The target is a DUF2577 domain-containing protein from Eubacteriales.

Target sequence: MQRFINTLKQISENERQAALPMTICFGKVIALSPFRVQIDQKLVLTKEFFIVKSGVSASSFKVGDVLILFRNDGGQKYLVFDKKGAL

Starting antibody Fv, with heavy (HC) and light (LC) chains each numbered sequentially: VH: QVQLVESGPGLVQPSQSLSITCTVSGFSLTDYAVHWVRQSPGKGLEWLGVIYFNGVTFYNAAFISRLSITKDNSKSQVFFKMNSLQPNDTAVYYCDRIDSSDDSKAYWGQGTLVTVSA VL: DVLMTQSPLSLPVSLGDQASISCRSSQTLDSPFFDTQVEWYLQKPGQSPKLLIYKVSNRSYGVPDRFSGSGSGTDFTLKISRVEAEDLGVYYCFQTNDDPLTFGGGTKLEIK

Structure prediction before any mutation:
Amino acid sequence: MQRFINTLKQISENERQAALPMTICFGKVIALSPFRVQIDQKLVLTKEFFIVKSGVSASSFKVGDVLILFRNDGGQKYLVFDKKGAL
Amino acid sequence: QVQLVESGPGLVQPSQSLSITCTVSGFSLTDYAVHWVRQSPGKGLEWLGVIYFNGVTFYNAAFISRLSITKDNSKSQVFFKMNSLQPNDTAVYYCDRIDSSDDSKAYWGQGTLVTVSA
Amino acid sequence: DVLMTQSPLSLPVSLGDQASISCRSSQTLDSPFFDTQVEWYLQKPGQSPKLLIYKVSNRSYGVPDRFSGSGSGTDFTLKISRVEAEDLGVYYCFQTNDDPLTFGGGTKLEIK
């Protein structure tokens, strides 16, 4: 896990990353109480790492849902955009 | 019918390890999390940790240095291991399904008493 | 950690009385996004805990309607409108809002 944190500190970041662009990533909901979302094999985030728009309710999500997330590489926050749909 | 059954050693010597097996039936470990809780006269009910459907674990920080939870989905078994037991770890240990899509139900094993001799 | 403080520790009653049990959390459990996750359990002697109330106020399957839960913020209450002999035992509140998950210290409901 420490290696992932070090990677997030962008030891190889360029001007593109220095502009703090939002990066699309995905998270799987593994629990709703307490809220836990798995980003990758070693990273599970709790509710304080997320931003949700007003009007969005936890009833919209279920365990196993894949969330579309926008990450600010300069910060430790993830905007929950929506659930990943199926075609 | 959902059921959880704990099987443990009963008596453990100080500084030894505790191993408990939780055997589940009526549901799949690939669909539900299993939590571990203990109950002692001095400290009441304490949540110890959880293993989720995909094998991710979370532990109470007070126990993280000596606690390991694993499972075998094909055997419907969850394995609890705690190292370096002391007399104040004497408690009834439960496995339970309390994190489900149907919040109106909770399922607890009957518990297994573990005594750590003084 | 969220500390769940129950009062009273012991509650002697006569059958048919109303009983009221309080649970106070060390920080607010309210959320604009998530339902407040406070549960109440009854443990009878020699048995494992049994769920009575989930999400503050919802009765679990098969729980009589003389049990009701309420509260918000840091203050949560379980009420029993007419205590019956089968209601005797130890009541625990439990929160699953924040890590680690924590129980209250228990309230023993007993006949005086």

All structures and binding effects described here are computed predictions, not measurements.

## LC Asn97Ser

The first mutant carries LC Asn97Ser in CDR-L3, and predicted binding is essentially unchanged. Asn97 only grazes the target's Ser33, Pro34 and Lys47. With the smaller serine, the backbone at this position forms a hydrogen bond to Lys47, but this brings no clear benefit. The starting design remains the baseline.

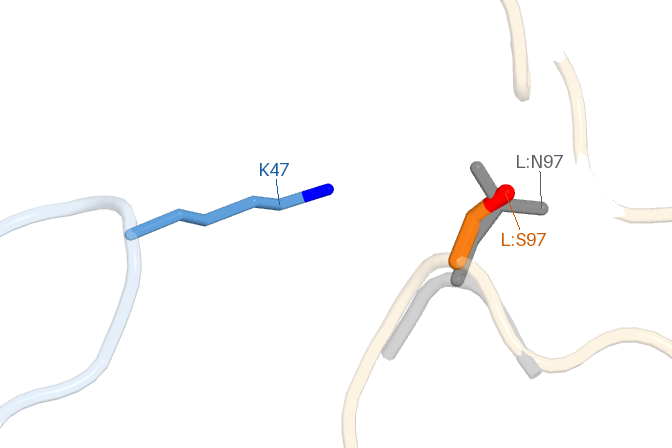
LC Asn97Ser beside target Lys47, with the old side chain in gray, the new one in orange and the target in blue. Dashes in these pictures mark polar contacts in a single prediction; the text goes by what most predictions agree on, which may be fewer bonds.

## LC Phe33Leu

Swapping LC Phe33 for leucine in CDR-L1 leaves computed binding about level. The phenylalanine rests against target Val52, Val56, Ser57, Ala58 and Phe61, a mostly hydrophobic patch. Leucine packs only against Val52, but keeps the backbone-to-backbone hydrogen bond with Ala58. That bond and a smaller greasy contact may be enough here. The swap is not kept.

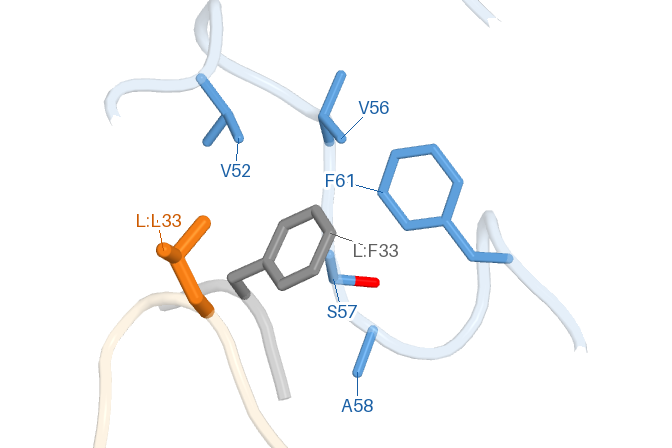
LC Phe33Leu with target Val52, Val56, Ser57, Ala58 and Phe61.

## LC Phe33Trp and Thr96His

Together, LC Phe33Trp and LC Thr96His outperform the baseline in silico. Tryptophan keeps the Ala58 backbone bond and the packing on target Val52, Val56 and Ser57, while its contacts shift from Ala58 and Phe61 to Phe35. In CDR-L3, histidine preserves the hydrogen bonds that threonine made to target Ser33 and adds one to that residue's backbone.

A broad ring plausibly suits the hydrophobic patch, and a polar ring the serine, but neither swap can be credited alone. Both enter the baseline.

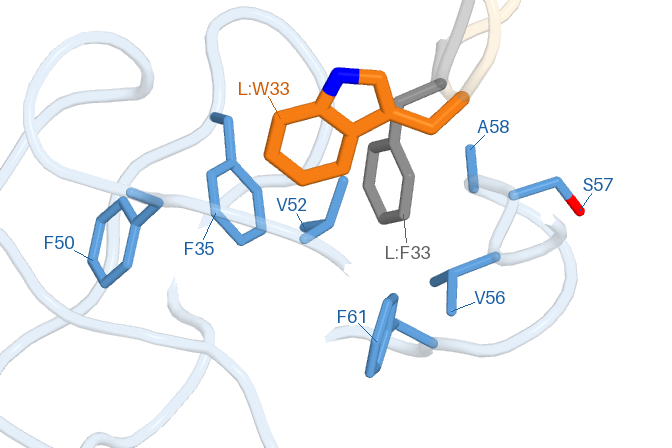
LC Phe33Trp with target Phe35, Phe50, Val52, Val56, Ser57, Ala58 and Phe61.

## HC Tyr52Phe and Phe58Lys

Computed binding drops sharply with the CDR-H2 pair HC Tyr52Phe and HC Phe58Lys. In the baseline, Tyr52 lies against target Ile30, Ala31 and Arg36 and hydrogen-bonds to the arginine, while Phe58 covers Arg36, Val44 and Thr46.

The mutant cannot be placed reliably on the target, so its contacts are unknown. Removing the tyrosine hydroxyl and bringing a positive charge near Arg36 could each be costly. Both swaps are dropped.

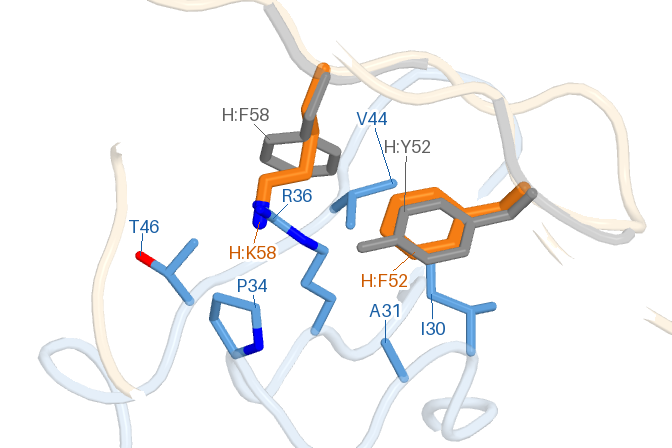
HC Tyr52Phe and Phe58Lys, laid onto the earlier design's pose, with target Ile30, Ala31, Pro34, Arg36, Val44 and Thr46.

## HC Asn54Arg

HC Asn54Arg, also in CDR-H2, is expected to reduce affinity. Asparagine makes a hydrogen bond to target Gln38, whereas the arginine mutant yields no trustworthy binding mode. A long, charged side chain may be a poor substitute for a compact amide at this spot. Asn54 stays.

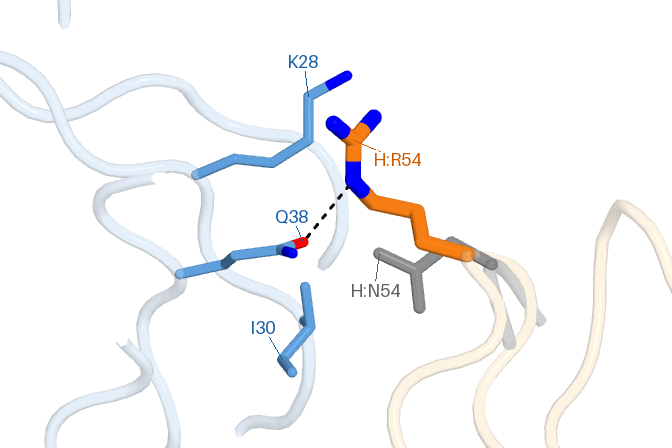
HC Asn54Arg with target Lys28, Ile30 and Gln38.

## HC Ser100Phe

In CDR-H3, HC Ser100Phe makes little difference to predicted binding. Serine just brushes target Leu32 and Ser33. Phenylalanine packs against Ser33, but LC His96 loses its hydrogen bond to that residue's backbone. The gain and the loss may cancel, and the baseline keeps its serine.

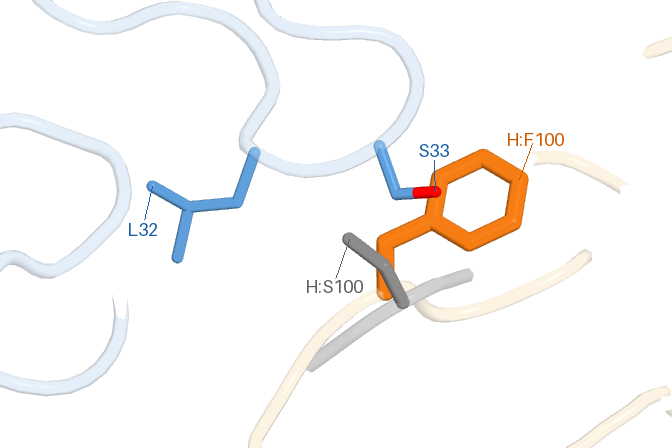
HC Ser100Phe with target Leu32 and Ser33.

## HC Val56Ser with LC Phe34Ile and Leu101Ala

The mutant combining HC Val56Ser, LC Phe34Ile and LC Leu101Ala underperforms badly in silico. All the original residues make packing contacts: Val56 in CDR-H2 with target Ile30 and Val44, Phe34 in CDR-L1 with Phe35, Lys47 and Ala58, and Leu101 in CDR-L3 with Pro34.

No dependable complex emerges. Trimming hydrophobic surface in several loops at once is a likely cause, though each swap's share is unknown. None is retained.

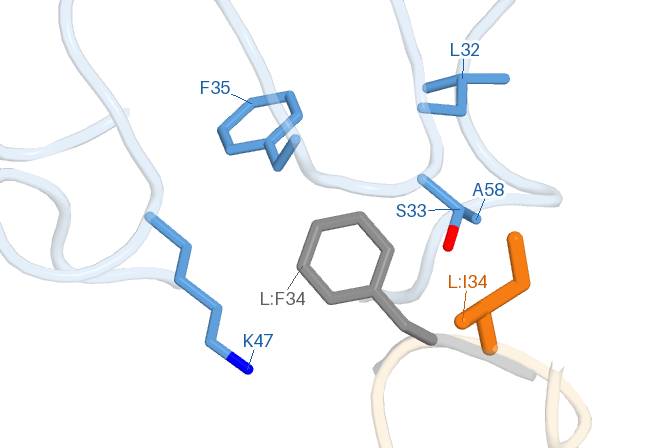
LC Phe34Ile with target Leu32, Ser33, Phe35, Lys47 and Ala58.

## LC His96Tyr

With LC His96Tyr, predicted binding is greatly reduced. Histidine hydrogen-bonds to both the side chain and the backbone of target Ser33, while the tyrosine mutant has no convincing pose. Threonine also fitted here, which suggests that tyrosine is too long, holding its hydroxyl beyond where Ser33 can use it. His96 stays.

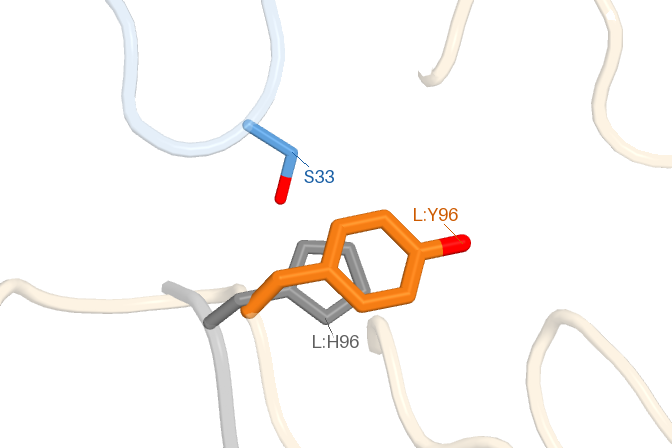
LC His96Tyr with target Ser33.

## HC Asn54Tyr and Phe58Met

Pairing HC Asn54Tyr with HC Phe58Met sends computed binding far down. The swaps remove the amide that bonds to target Gln38 and the ring that lies over Arg36, Val44 and Thr46, and the model no longer settles on a credible complex.

Arginine at 54 was already unfavorable alone, so losing the asparagine may be part of the cause. Flexible methionine may also cover Arg36 less well than a flat ring. The baseline is unchanged.

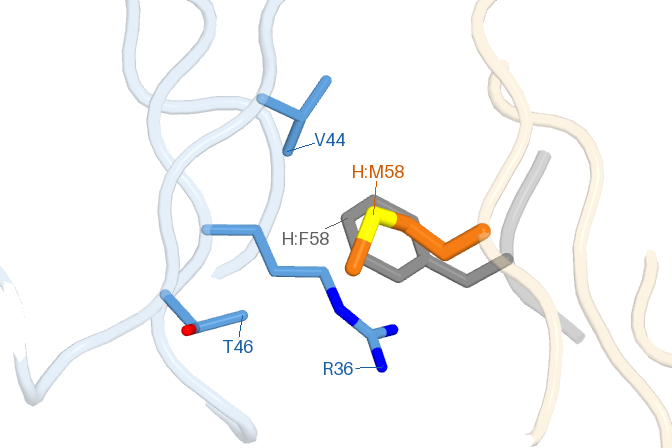
HC Phe58Met with target Arg36, Val44 and Thr46.

## HC Phe53Tyr

HC Phe53Tyr in CDR-H2 is expected to enhance affinity. Tyrosine packs against target Ile30 and Val63, just as phenylalanine did, so the contacts do not explain the gain. Its hydroxyl might sit more comfortably at a partly exposed edge, but no new hydrogen bond appears. Tyr53 joins the baseline.

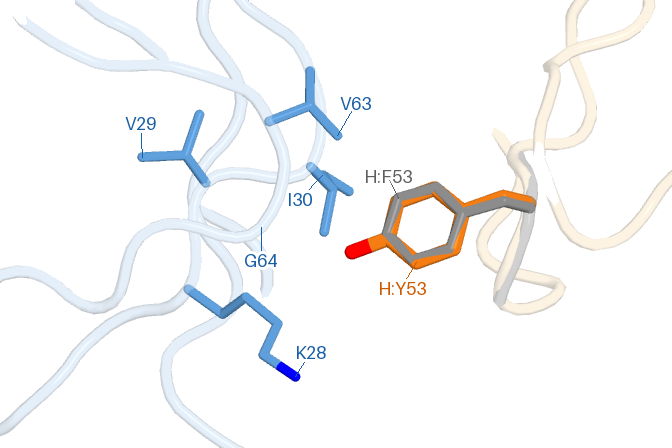
HC Phe53Tyr with target Lys28, Val29, Ile30, Val63 and Gly64.

## LC Asn97Ser on the current baseline

LC Asn97Ser returns, and this time predicted binding is much reduced. Like asparagine, serine only skims target Ser33, Pro34 and Lys47, and the earlier backbone bond to Lys47 is absent. Elsewhere, LC Trp33 gives up packing on Ala58 and picks up Val80.

These small shifts do not readily account for so large a drop. A swap that was neutral in one background evidently need not be in another. Asn97 stays.

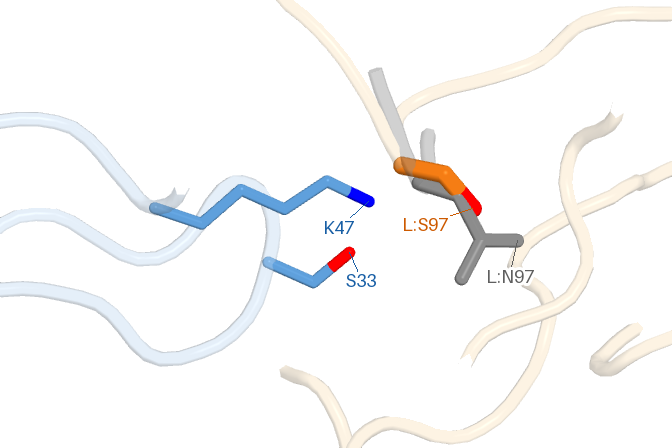
LC Asn97Ser with target Ser33 and Lys47.

## HC Val56Tyr with LC Trp33Val and Leu101Trp

A mutant with HC Val56Tyr, LC Trp33Val and LC Leu101Trp falls far below the baseline in silico. Its position on the target is too uncertain to read contacts from. Large rings might crowd the sites where Val56 meets target Ile30 and Val44 and where Leu101 meets Pro34. Valine may also be too short for the patch around Val52, although leucine was tolerated there. The effects cannot be separated, and all are discarded.

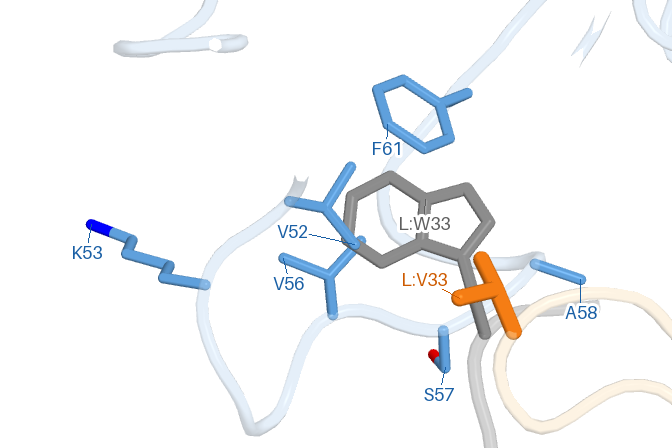
LC Trp33Val with target Val52, Lys53, Val56, Ser57, Ala58 and Phe61.

## HC Ile98Leu with LC Phe34Leu and Gln37His

Computed binding goes up when HC Ile98Leu, LC Phe34Leu and LC Gln37His are combined. HC position 98, in CDR-H3, has no lasting contact with the target before or after. In CDR-L1, Leu34 still packs on target Phe35 and Lys47 but not Ala58, and His37 rests against Ser33 as glutamine did. LC Trp33 loses its packing on Ser57 and Ala58.

The contacts offer no clear reason for the improvement, and no single swap can claim it. All three are carried forward.

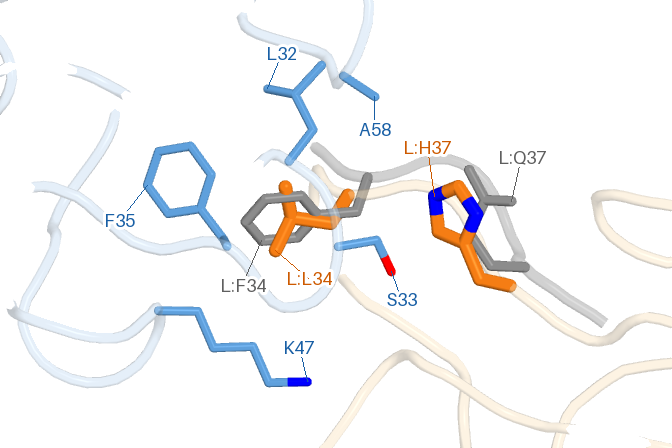
LC Phe34Leu and Gln37His with target Leu32, Ser33, Phe35, Lys47 and Ala58.

## LC Leu34Met

LC Leu34Met underperforms the baseline in silico. Methionine still reaches target Phe35 but loses the packing on Lys47 that both leucine and phenylalanine provided. The hydrocarbon stem of a lysine is useful packing surface, and leaving it uncovered may explain the decline. Leu34 stays.

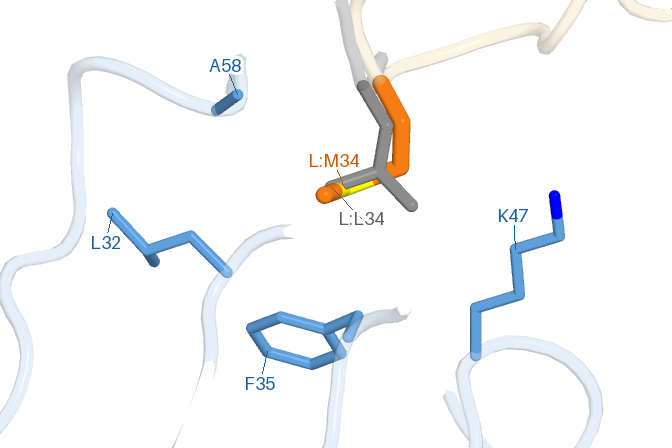
LC Leu34Met with target Leu32, Phe35, Lys47 and Ala58.

## HC Tyr52Glu

Predicted binding is improved by HC Tyr52Glu. Tyrosine packed against target Ala31 and Arg36 and hydrogen-bonded to the arginine. Glutamate trades those contacts for a salt bridge with Arg36, while HC Phe58 gains packing on Ile30.

A polar partner for Arg36 seems to matter more here than a ring, which also fits the poor showing of the mutant containing Tyr52Phe. Glu52 enters the baseline.

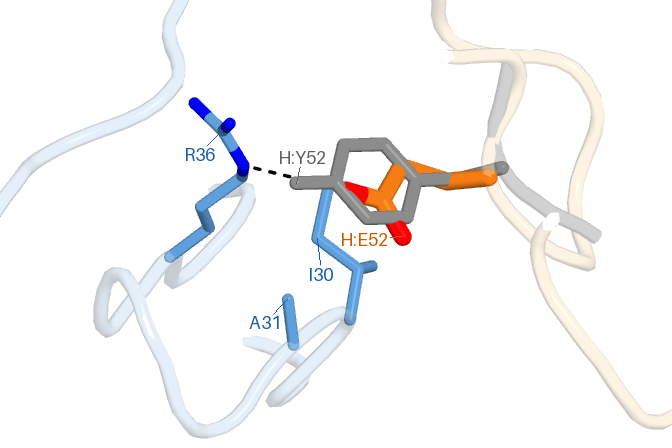
HC Tyr52Glu with target Ile30, Ala31 and Arg36.

## HC Asp99Pro with LC Ser60Ala and Asn97Ser

Combining HC Asp99Pro, LC Ser60Ala and LC Asn97Ser leaves computed binding roughly where it was. In CDR-H3, proline grazes target Ser33 where aspartate had no stable contact, and nearby HC Ser101 now packs on Leu32. LC position 60, in CDR-L2, stays out of contact.

LC Ser97 still skims target Pro34 and Lys47 but no longer Ser33, and the backbone of LC His96 loses its bond to Ser33. Small gains and losses may balance. None of the swaps is adopted.

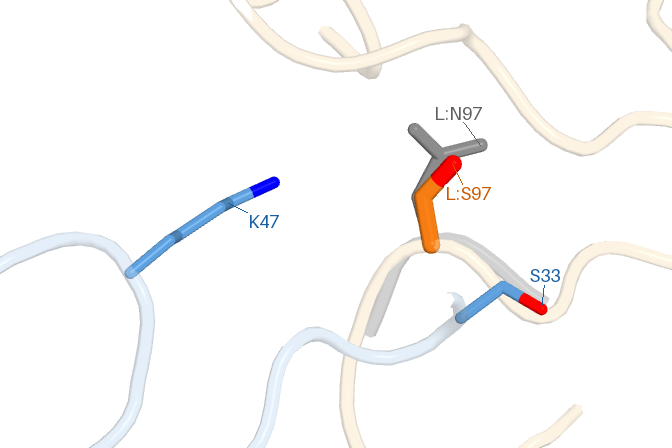
LC Asn97Ser with target Ser33 and Lys47.

## The resulting design

The best design carries HC Tyr52Glu, Phe53Tyr and Ile98Leu, along with LC Phe33Trp, Phe34Leu, Gln37His and Thr96His. Its predicted binding is far better than that of the starting antibody, though the modelled interface is only moderately certain.

Final sequence: VH: QVQLVESGPGLVQPSQSLSITCTVSGFSLTDYAVHWVRQSPGKGLEWLGVIEYNGVTFYNAAFISRLSITKDNSKSQVFFKMNSLQPNDTAVYYCDRLDSSDDSKAYWGQGTLVTVSA VL: DVLMTQSPLSLPVSLGDQASISCRSSQTLDSPWLDTHVEWYLQKPGQSPKLLIYKVSNRSYGVPDRFSGSGSGTDFTLKISRVEAEDLGVYYCFQHNDDPLTFGGGTKLEIK

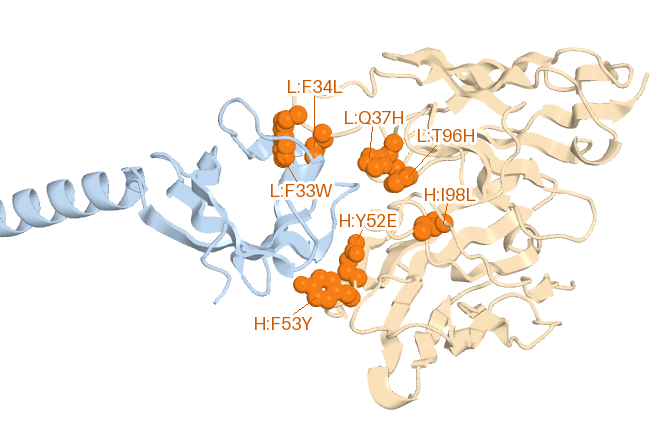
The whole final complex, with the target in pale blue, the binder in pale orange and side chains that differ from the start as orange spheres.

## What this target wants

The predictions favor an interface carried by CDR-H2, CDR-L1 and CDR-L3, with acidic partners for the target's basic residues. HC Glu52 and LC Asp99 pair with Arg36. LC Asp98 pairs with Lys47, though it also lies close to the like-charged Glu48.

Hydrophobic packing surrounds these pairs. The favored residues are HC Tyr53, Val56 and Phe58 over the target strands bearing Ile30 and Val44, LC Trp33 on the Val52 patch with its backbone bonded to Ala58, LC Leu34 against Phe35 and Lys47, and LC Leu101 on Pro34. Modestly sized polar side chains suit the rest: HC Asn54 for Gln38, and LC His96, supported by His37, for Ser33.

The predictions argue against arginine at HC 54, tyrosine at LC 96 and methionine at LC 34, and serine at LC 97 is neutral at best. Replacing HC Phe58 or resizing HC Val56 and LC Leu101 also looks risky, although those changes were only tried alongside others.